# Single-residue variants of a nanobody against a CdiI immunity protein domain

The starting design was a 121-residue nanobody (VHH), modelled with all three of its CDR loops against the target, a CdiI immunity protein domain-containing protein. Every effect reported here rests on a computed assessment of a predicted interface, so neither structures nor outcomes were measured.

Target sequence: MGFEGAVWRLMRQEELLGEIVIDEADFPWLNGRFVPTPTFSEVKPWFDASLALMEAEEYEQFDHAYERIADTLSLVAPSGPVAEFLLHISDDRAWFRWSDEPFGDG

Starting nanobody: QVQLVESGGGVVQPGRSLRLSCAASGFISGFNIMGWYRQAPGKQRELVARILTYGNKTNYADSVKGRFTISRDNSKNTMYLQMNSLKPEDTAVYYCAATNSLRYLSAMKYWGQGTQVTVSS

Here is the predicted structure of the unmutated complex.
Amino acid sequence: MGFEGAVWRLMRQEELLGEIVIDEADFPWLNGRFVPTPTFSEVKPWFDASLALMEAEEYEQFDHAYERIADTLSLVAPSGPVAEFLLHISDDRAWFRWSDEPFGDG
Amino acid sequence: QVQLVESGGGVVQPGRSLRLSCAASGFISGFNIMGWYRQAPGKQRELVARILTYGNKTNYADSVKGRFTISRDNSKNTMYLQMNSLKPEDTAVYYCAATNSLRYLSAMKYWGQGTQVTVSS
């Protein structure tokens, strides 16, 4: 797969919130160490809330809580920004899946 | 387009078991959530069971907890619903459903055409 060692970036507009250094691929999920910038503290509660709702199986509430992550932040692969992502961050770990296009029937 | 096809429905006596299958076109690991819904005559469609494709997290309607088990087999590209201790109240058309949205996990995008389960004495 060739993903290990790649650095993905979590951005708010042009501001870096943190880097994800990929160390494991369990396709379609990538896992890595999360290295925050100080600014990440401003959005950390969004990730804490969305992860807690996922763990509680409160999917309708998860959808609402995740909207501000999805609408406000960007996940940037080495090749550029991705179109859609599901990203969890807890402590110094991040795990995510992504799409350049929606998954479809083809 | 994604196609979901249910099978395994039938007519059974109360207390018996059935296993429903949902065959998908494409890999089921590409769906974020899959699930089973049912609709009895004159009633609204209701969630029966739901499974995330990662972490094996499941969610069941209260009326089926302890009796029904949702599962998946990625090697066969199939999701299952094992229904034990069936009751007349379980009589319904059962639908498999799925979504590949990374953003919305509570609304299903793809639906099968349904399989009838009838529990009668």

Residues were numbered sequentially along each chain, without an antibody numbering scheme. CDR3 supplied most of the interface. Its Leu102 lay against the target's strand residues Glu84, Phe85, Arg97, Trp98 and Ser99. The next four binder residues met a helical surface: Arg103 formed a salt bridge with Asp71, Tyr104 rested on Asp63, and Leu105 and Ser106 both touched Tyr59 and hydrogen-bonded to Asp63. In CDR2, Arg50 and Leu52 also leaned on target Tyr59, while Tyr54 met target Trp29. In CDR1, the backbone of Gly30 hydrogen-bonded to target Arg97.

Each candidate carried one swap in the parent, meaning the best nanobody up to that point.

(1) Swapping asparagine 100 to phenylalanine in CDR3 was predicted to be harmful. The asparagine had made no steady contact with the target, yet the candidate could not be placed with confidence, so contacts did not explain the loss. A large aromatic ring may have been a poor fit for this part of the loop.

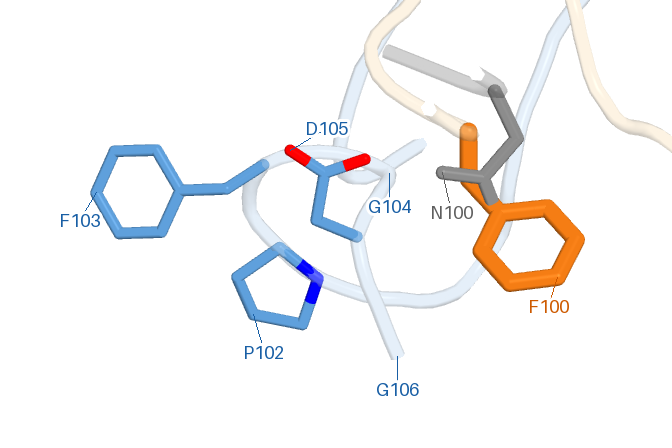
Asparagine 100 to phenylalanine, with the old side chain in gray, the new one in orange and target residues Pro102 to Gly106 in blue. The close-ups each come from a single predicted structure, whose polar contacts are dashed; the description keeps to bonds found in a majority of the models.

(2) Changing asparagine 100 to isoleucine gave a predicted loss. This candidate also lacked a reliable binding arrangement. With both an aromatic and a branched aliphatic group faring badly, the position seemed to disfavor hydrophobic bulk.

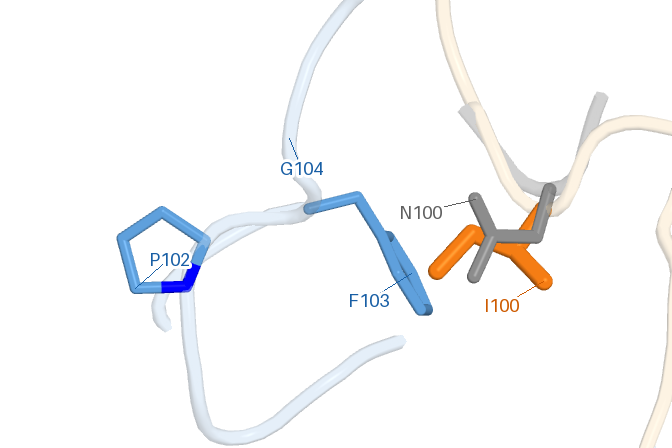
Asparagine 100 to isoleucine, beside target Pro102, Phe103 and Gly104.

(3) With tyrosine 54 changed to valine in CDR2, predicted affinity was lower. The tyrosine had rested against target Trp29, and the model of the new complex was uncertain. A short, branched valine probably could not replace the broad surface that one aromatic ring offers another. The starting design remained the parent.

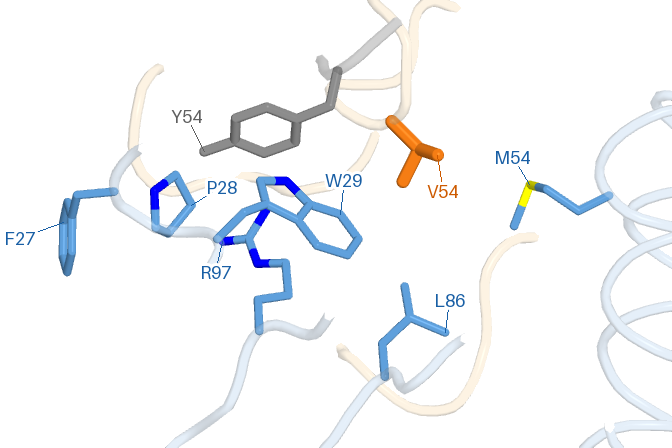
Tyrosine 54 to valine, among target residues including Phe27, Pro28 and Trp29.

(4) Swapping leucine 105 to isoleucine in CDR3 was predicted to be helpful. Both residues sat against target Met54, Tyr59 and Phe62, and both kept the backbone hydrogen bond to Asp63. The unchanged partners left the gain unexplained, although moving the branch point toward the backbone may have suited the shape of this hydrophobic patch. This candidate became the parent.

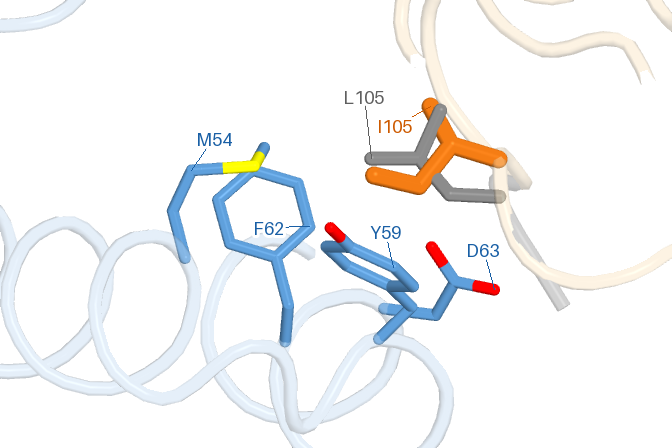
Leucine 105 to isoleucine, with target Met54, Tyr59, Phe62 and Asp63.

(5) Changing glycine 30 to tryptophan in CDR1 was predicted to be harmless, with no clear gain. The hydrogen bond to target Arg97 persisted. Because it came from the binder's backbone, it apparently depended little on the side chain, and the large indole ring found no steady contact of its own. The parent kept its glycine.

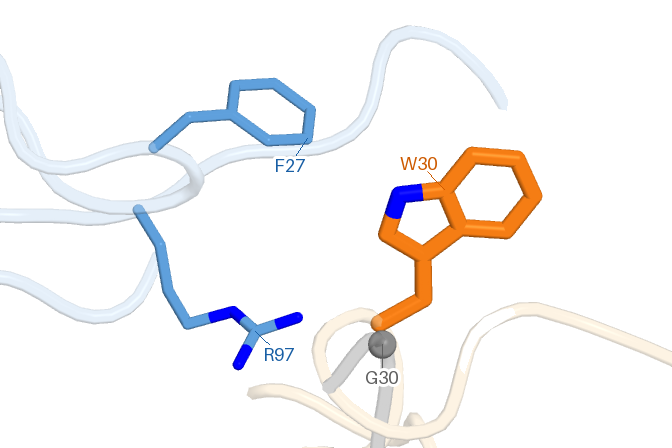
Glycine 30 to tryptophan, near target Phe27 and Arg97.

(6) The candidate with serine 106 changed to phenylalanine in CDR3 underperformed in silico. The serine had nestled against target Tyr59 and Glu60, hydrogen-bonding to Asp63 through both backbone and side chain. No dependable model of the new complex emerged. Phenylalanine has no hydroxyl to offer the carboxylate, and its ring probably crowded the site.

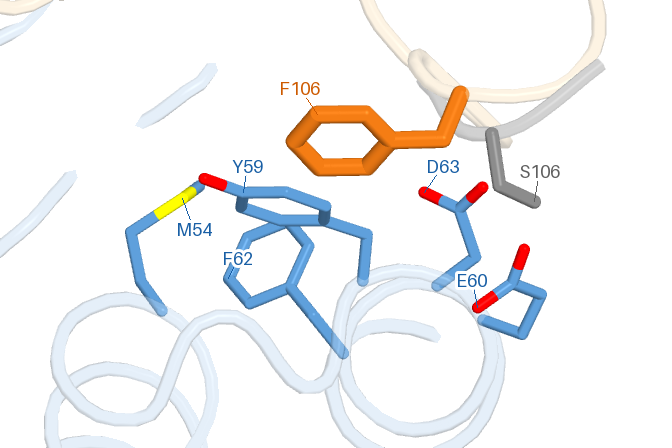
Serine 106 to phenylalanine, with target residues including Tyr59, Glu60 and Asp63.

(7) Swapping arginine 103 to lysine in CDR3 lowered predicted affinity. The arginine had lain against target Ala70 and paired with Asp71, whereas the lysine candidate's placement was uncertain. Positive charge alone therefore seemed insufficient. Arginine's longer reach and its flat guanidinium group, which can donate several hydrogen bonds, may have mattered.

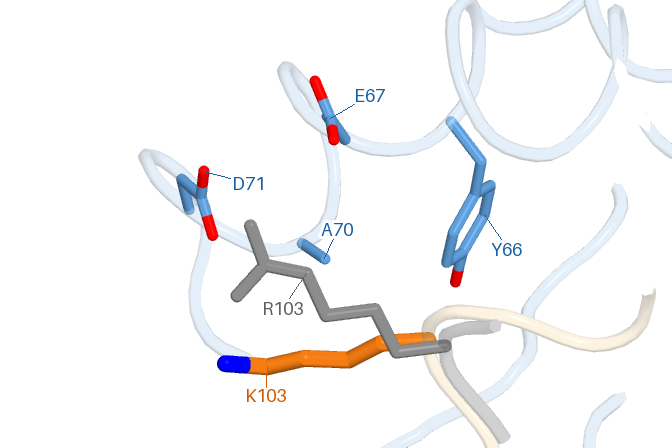
Arginine 103 to lysine, alongside target Tyr66, Glu67, Ala70 and Asp71.

(8) Changing serine 106 to tryptophan produced a large predicted loss. The swap removed the hydroxyl that had bonded to target Asp63, and the complex could not be modelled reliably. That tryptophan cost more than phenylalanine was consistent with limited room beside target Tyr59 and Glu60.

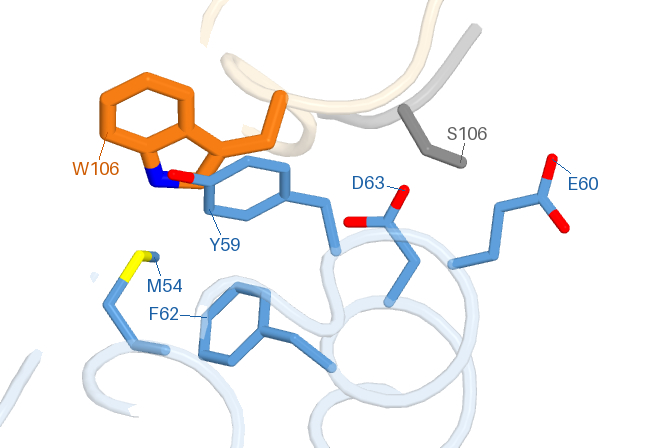
Serine 106 to tryptophan, with target Met54, Tyr59, Glu60, Phe62 and Asp63.

(9) The swap of serine 106 to arginine was predicted to be harmful. A positive side chain could in principle complement target Glu60 and Asp63, but no trustworthy arrangement was found. Any attraction apparently failed to make up for the serine's compact fit and short-range hydrogen bond.

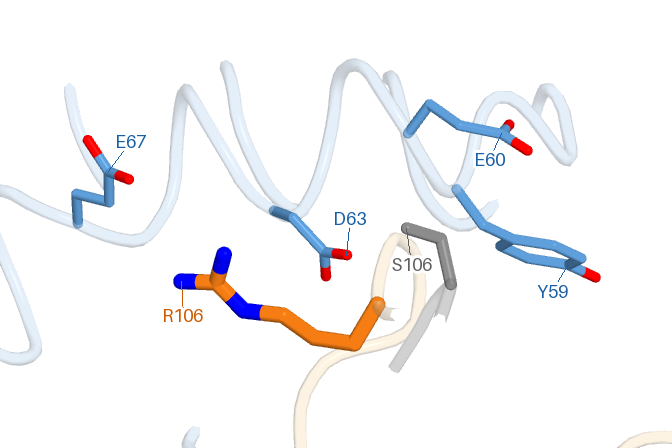
Serine 106 to arginine, with the candidate laid onto the parent's pose beside target Tyr59, Glu60, Asp63 and Glu67.

(10) Changing isoleucine 33 to leucine in CDR1 produced a large predicted gain. Both side chains touched target Tyr59, and the new contacts appeared in CDR2. There, binder Arg50 formed a hydrogen bond to the backbone of target Glu57, and binder Lys57 came to rest against the same glutamate. Leucine's different branching may have let the neighboring loop settle more closely onto the target. This candidate, carrying Leu33 and Ile105, became the parent.

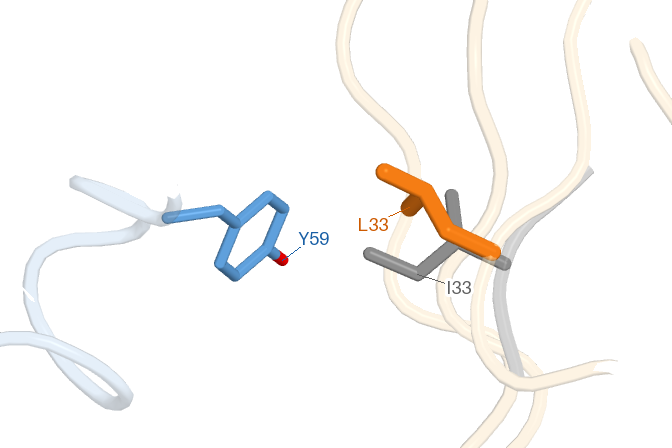
Isoleucine 33 to leucine, next to target Tyr59.

(11) With tyrosine 54 changed to asparagine, the candidate underperformed in silico. In this parent the tyrosine touched both Trp29 and Trp95 of the target, while asparagine reached only Trp29. Binder Arg50 and Lys57 also lost their hydrogen bonds to the target's backbone, and Lys57 no longer rested on target Glu57. Together with the valine result, this suggested that the tryptophans were best matched by a large aromatic partner.

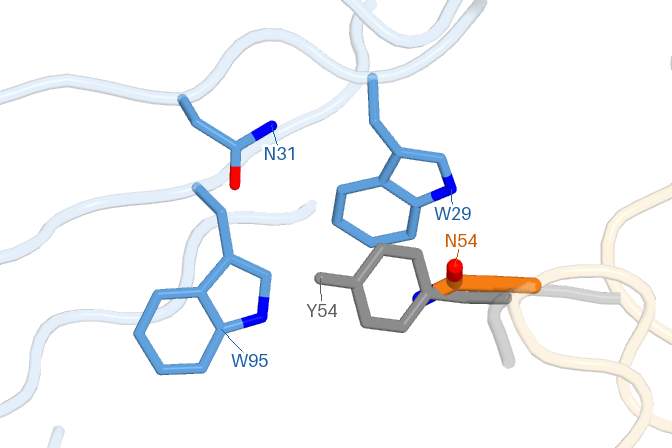
Tyrosine 54 to asparagine, with target Trp29, Asn31 and Trp95.

(12) Swapping lysine 57 to proline in CDR2 gave a predicted loss. The lysine had hydrogen-bonded to the backbone of target Glu55 and lain against Glu57, with which it formed a salt bridge. Proline, uncharged and unable to donate a hydrogen bond, kept only the packing. Binder Arg50 and Asn59 also lost hydrogen bonds to target Glu57, perhaps because the rigid ring altered the loop.

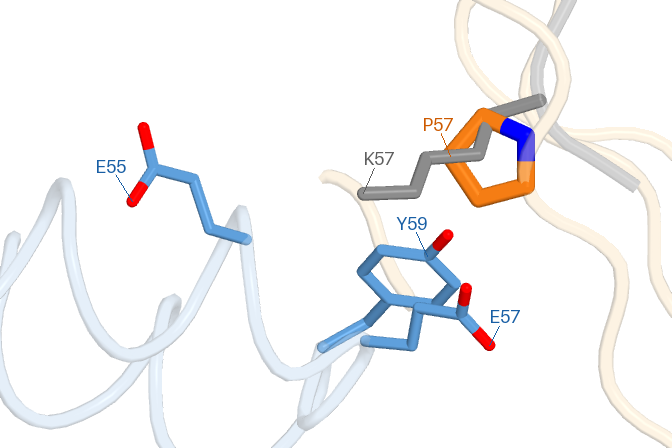
Lysine 57 to proline, beside target Glu55, Glu57 and Tyr59.

(13) When arginine 103 was changed to asparagine, predicted affinity was far lower. The short, neutral side chain gave up target Ala70 and the salt bridge to Asp71, settling against Asp63 as the nanobody shifted. Binder Thr53 picked up target Pro28 and Trp29, and binder Tyr54 reached target Met54. However, CDR1 lost its backbone hydrogen bonds to target Arg97 and its contact with Tyr59. The arginine thus appeared to help set the orientation of the whole binder.

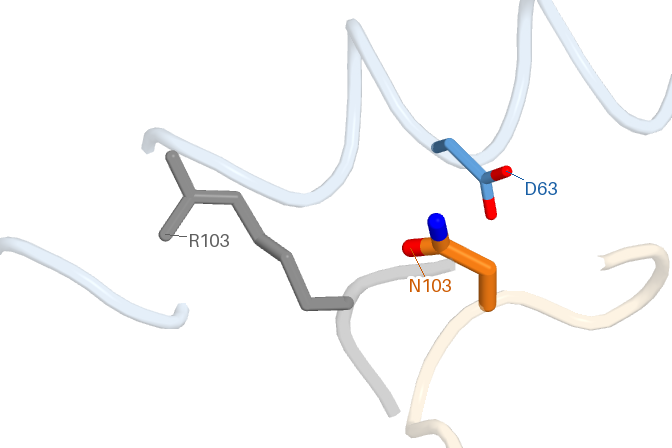
Arginine 103 to asparagine, with the parent laid onto the new pose near target Asp63.

(14) The swap of leucine 33 to valine was predicted to be very harmful. Valine made no steady contact with the target, probably being too short to reach its Tyr59 as leucine and isoleucine had. Binder Gly30 and Phe31 lost their hydrogen bonds to target Arg97, as did binder Arg50 to target Glu57. New contacts, from binder Asn59 to target Tyr59 and from binder Ser101 and Leu102 to target Glu84, did not compensate.

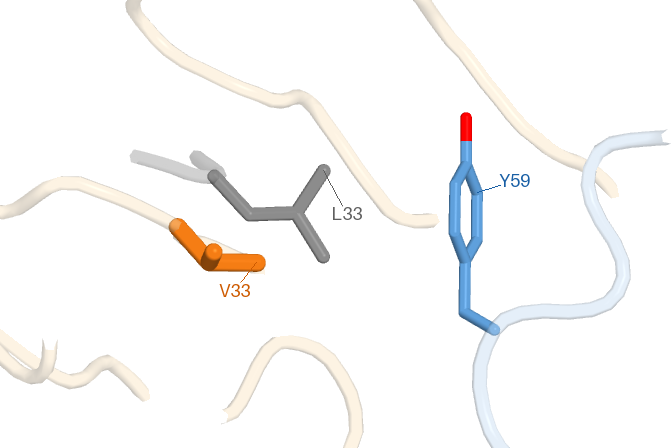
Leucine 33 to valine, next to target Tyr59.

(15) With leucine 52 changed to lysine in CDR2, the candidate underperformed by a wide margin in silico. Lysine still touched target Met54 and Tyr59, and only the backbone hydrogen bond from binder Phe31 to target Arg97 disappeared. The contacts alone hardly explained so large a loss. One plausible cause was the cost of drawing a charged amine out of water and against a hydrophobic surface.

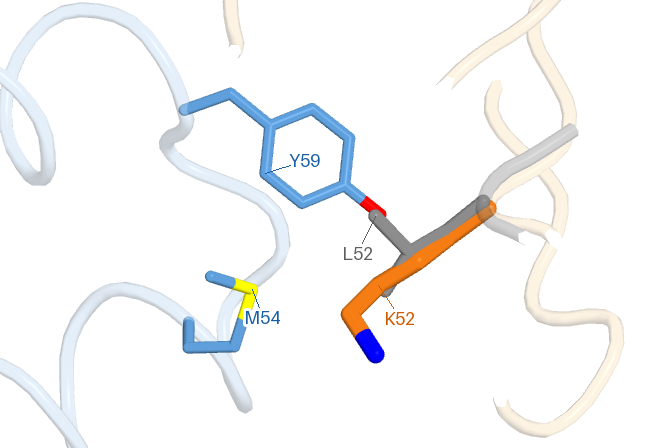
Leucine 52 to lysine, with target Met54 and Tyr59.

(16) Changing serine 106 to valine sharply lowered predicted affinity. The candidate could not be positioned with any certainty, even though valine is only modestly larger than serine. Bulk alone was therefore an unlikely explanation at this position. All four replacements were larger and also lacked the hydroxyl that had bonded to target Asp63.

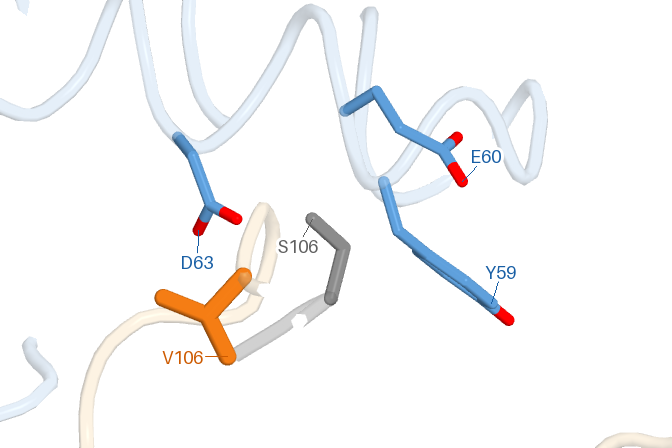
Serine 106 to valine, with the candidate laid onto the parent's pose beside target Tyr59, Glu60 and Asp63.

(17) With asparagine 100 changed to aspartate, the candidate outperformed the parent in silico. In this parent the asparagine had rested on target Phe103, whereas aspartate only grazed target Arg97. Binder Tyr104 gained packing and a hydrogen bond with target Glu67, and binder Leu102 gained contact with target Ser99. In exchange, binder Lys57 lost its hydrogen bond to target Glu55 and its packing against Glu57, and binder Ile105 parted from target Tyr59. Unlike the hydrophobic replacements, aspartate kept asparagine's size and polar character, and its charge may have added a weak attraction to Arg97. The swap was retained.

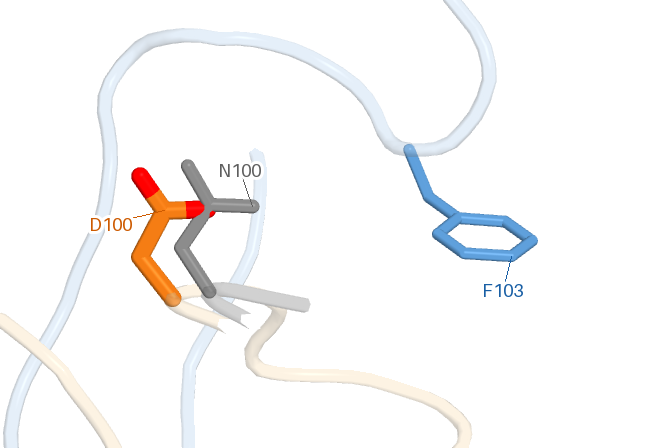
Asparagine 100 to aspartate, near target Phe103.

Candidate 17 was the best design overall, with a confidently modelled interface and a far higher predicted affinity than the start. It combined three conservative swaps: leucine 105 to isoleucine, isoleucine 33 to leucine and asparagine 100 to aspartate.

Final nanobody: QVQLVESGGGVVQPGRSLRLSCAASGFISGFNLMGWYRQAPGKQRELVARILTYGNKTNYADSVKGRFTISRDNSKNTMYLQMNSLKPEDTAVYYCAATDSLRYISAMKYWGQGTQVTVSS

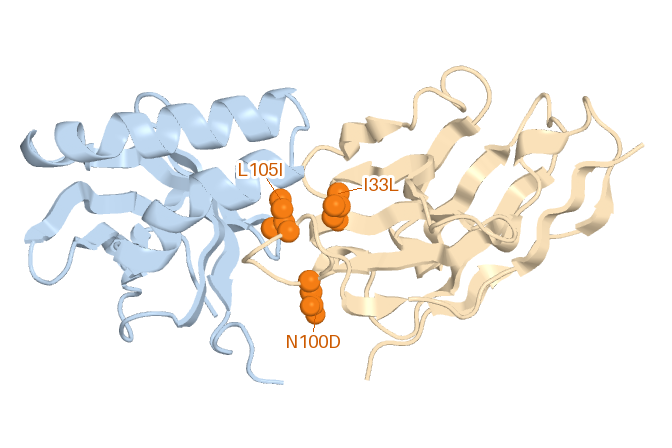
The whole final complex, with the target in pale blue, the binder in pale orange and the side chains that differ from the start as orange spheres.

Taken together, the predictions favored a binder that covered the target's Met54, Tyr59 and Phe62 with aliphatic side chains of the proper shape: leucine at positions 33 and 52, and isoleucine at 105. On the target's acidic helical surface, they favored serine at binder position 106 for Asp63 and arginine at 103 for Asp71. Tyrosine at 54 suited target Trp29 and Trp95, and a small polar residue, preferably aspartate, suited position 100. The final interface also included binder Leu102 on the target's strands, Tyr104 on Glu67, Arg50 on Tyr59 and Glu60, and the backbones of Gly30 and Phe31 on Arg97. Of these, only position 30 was varied, and it tolerated tryptophan. The predictions disfavored larger residues lacking a hydroxyl at 106, lysine or asparagine at 103, shorter side chains at 33 and 54, a positive charge at 52, proline at 57 and hydrophobic bulk at 100.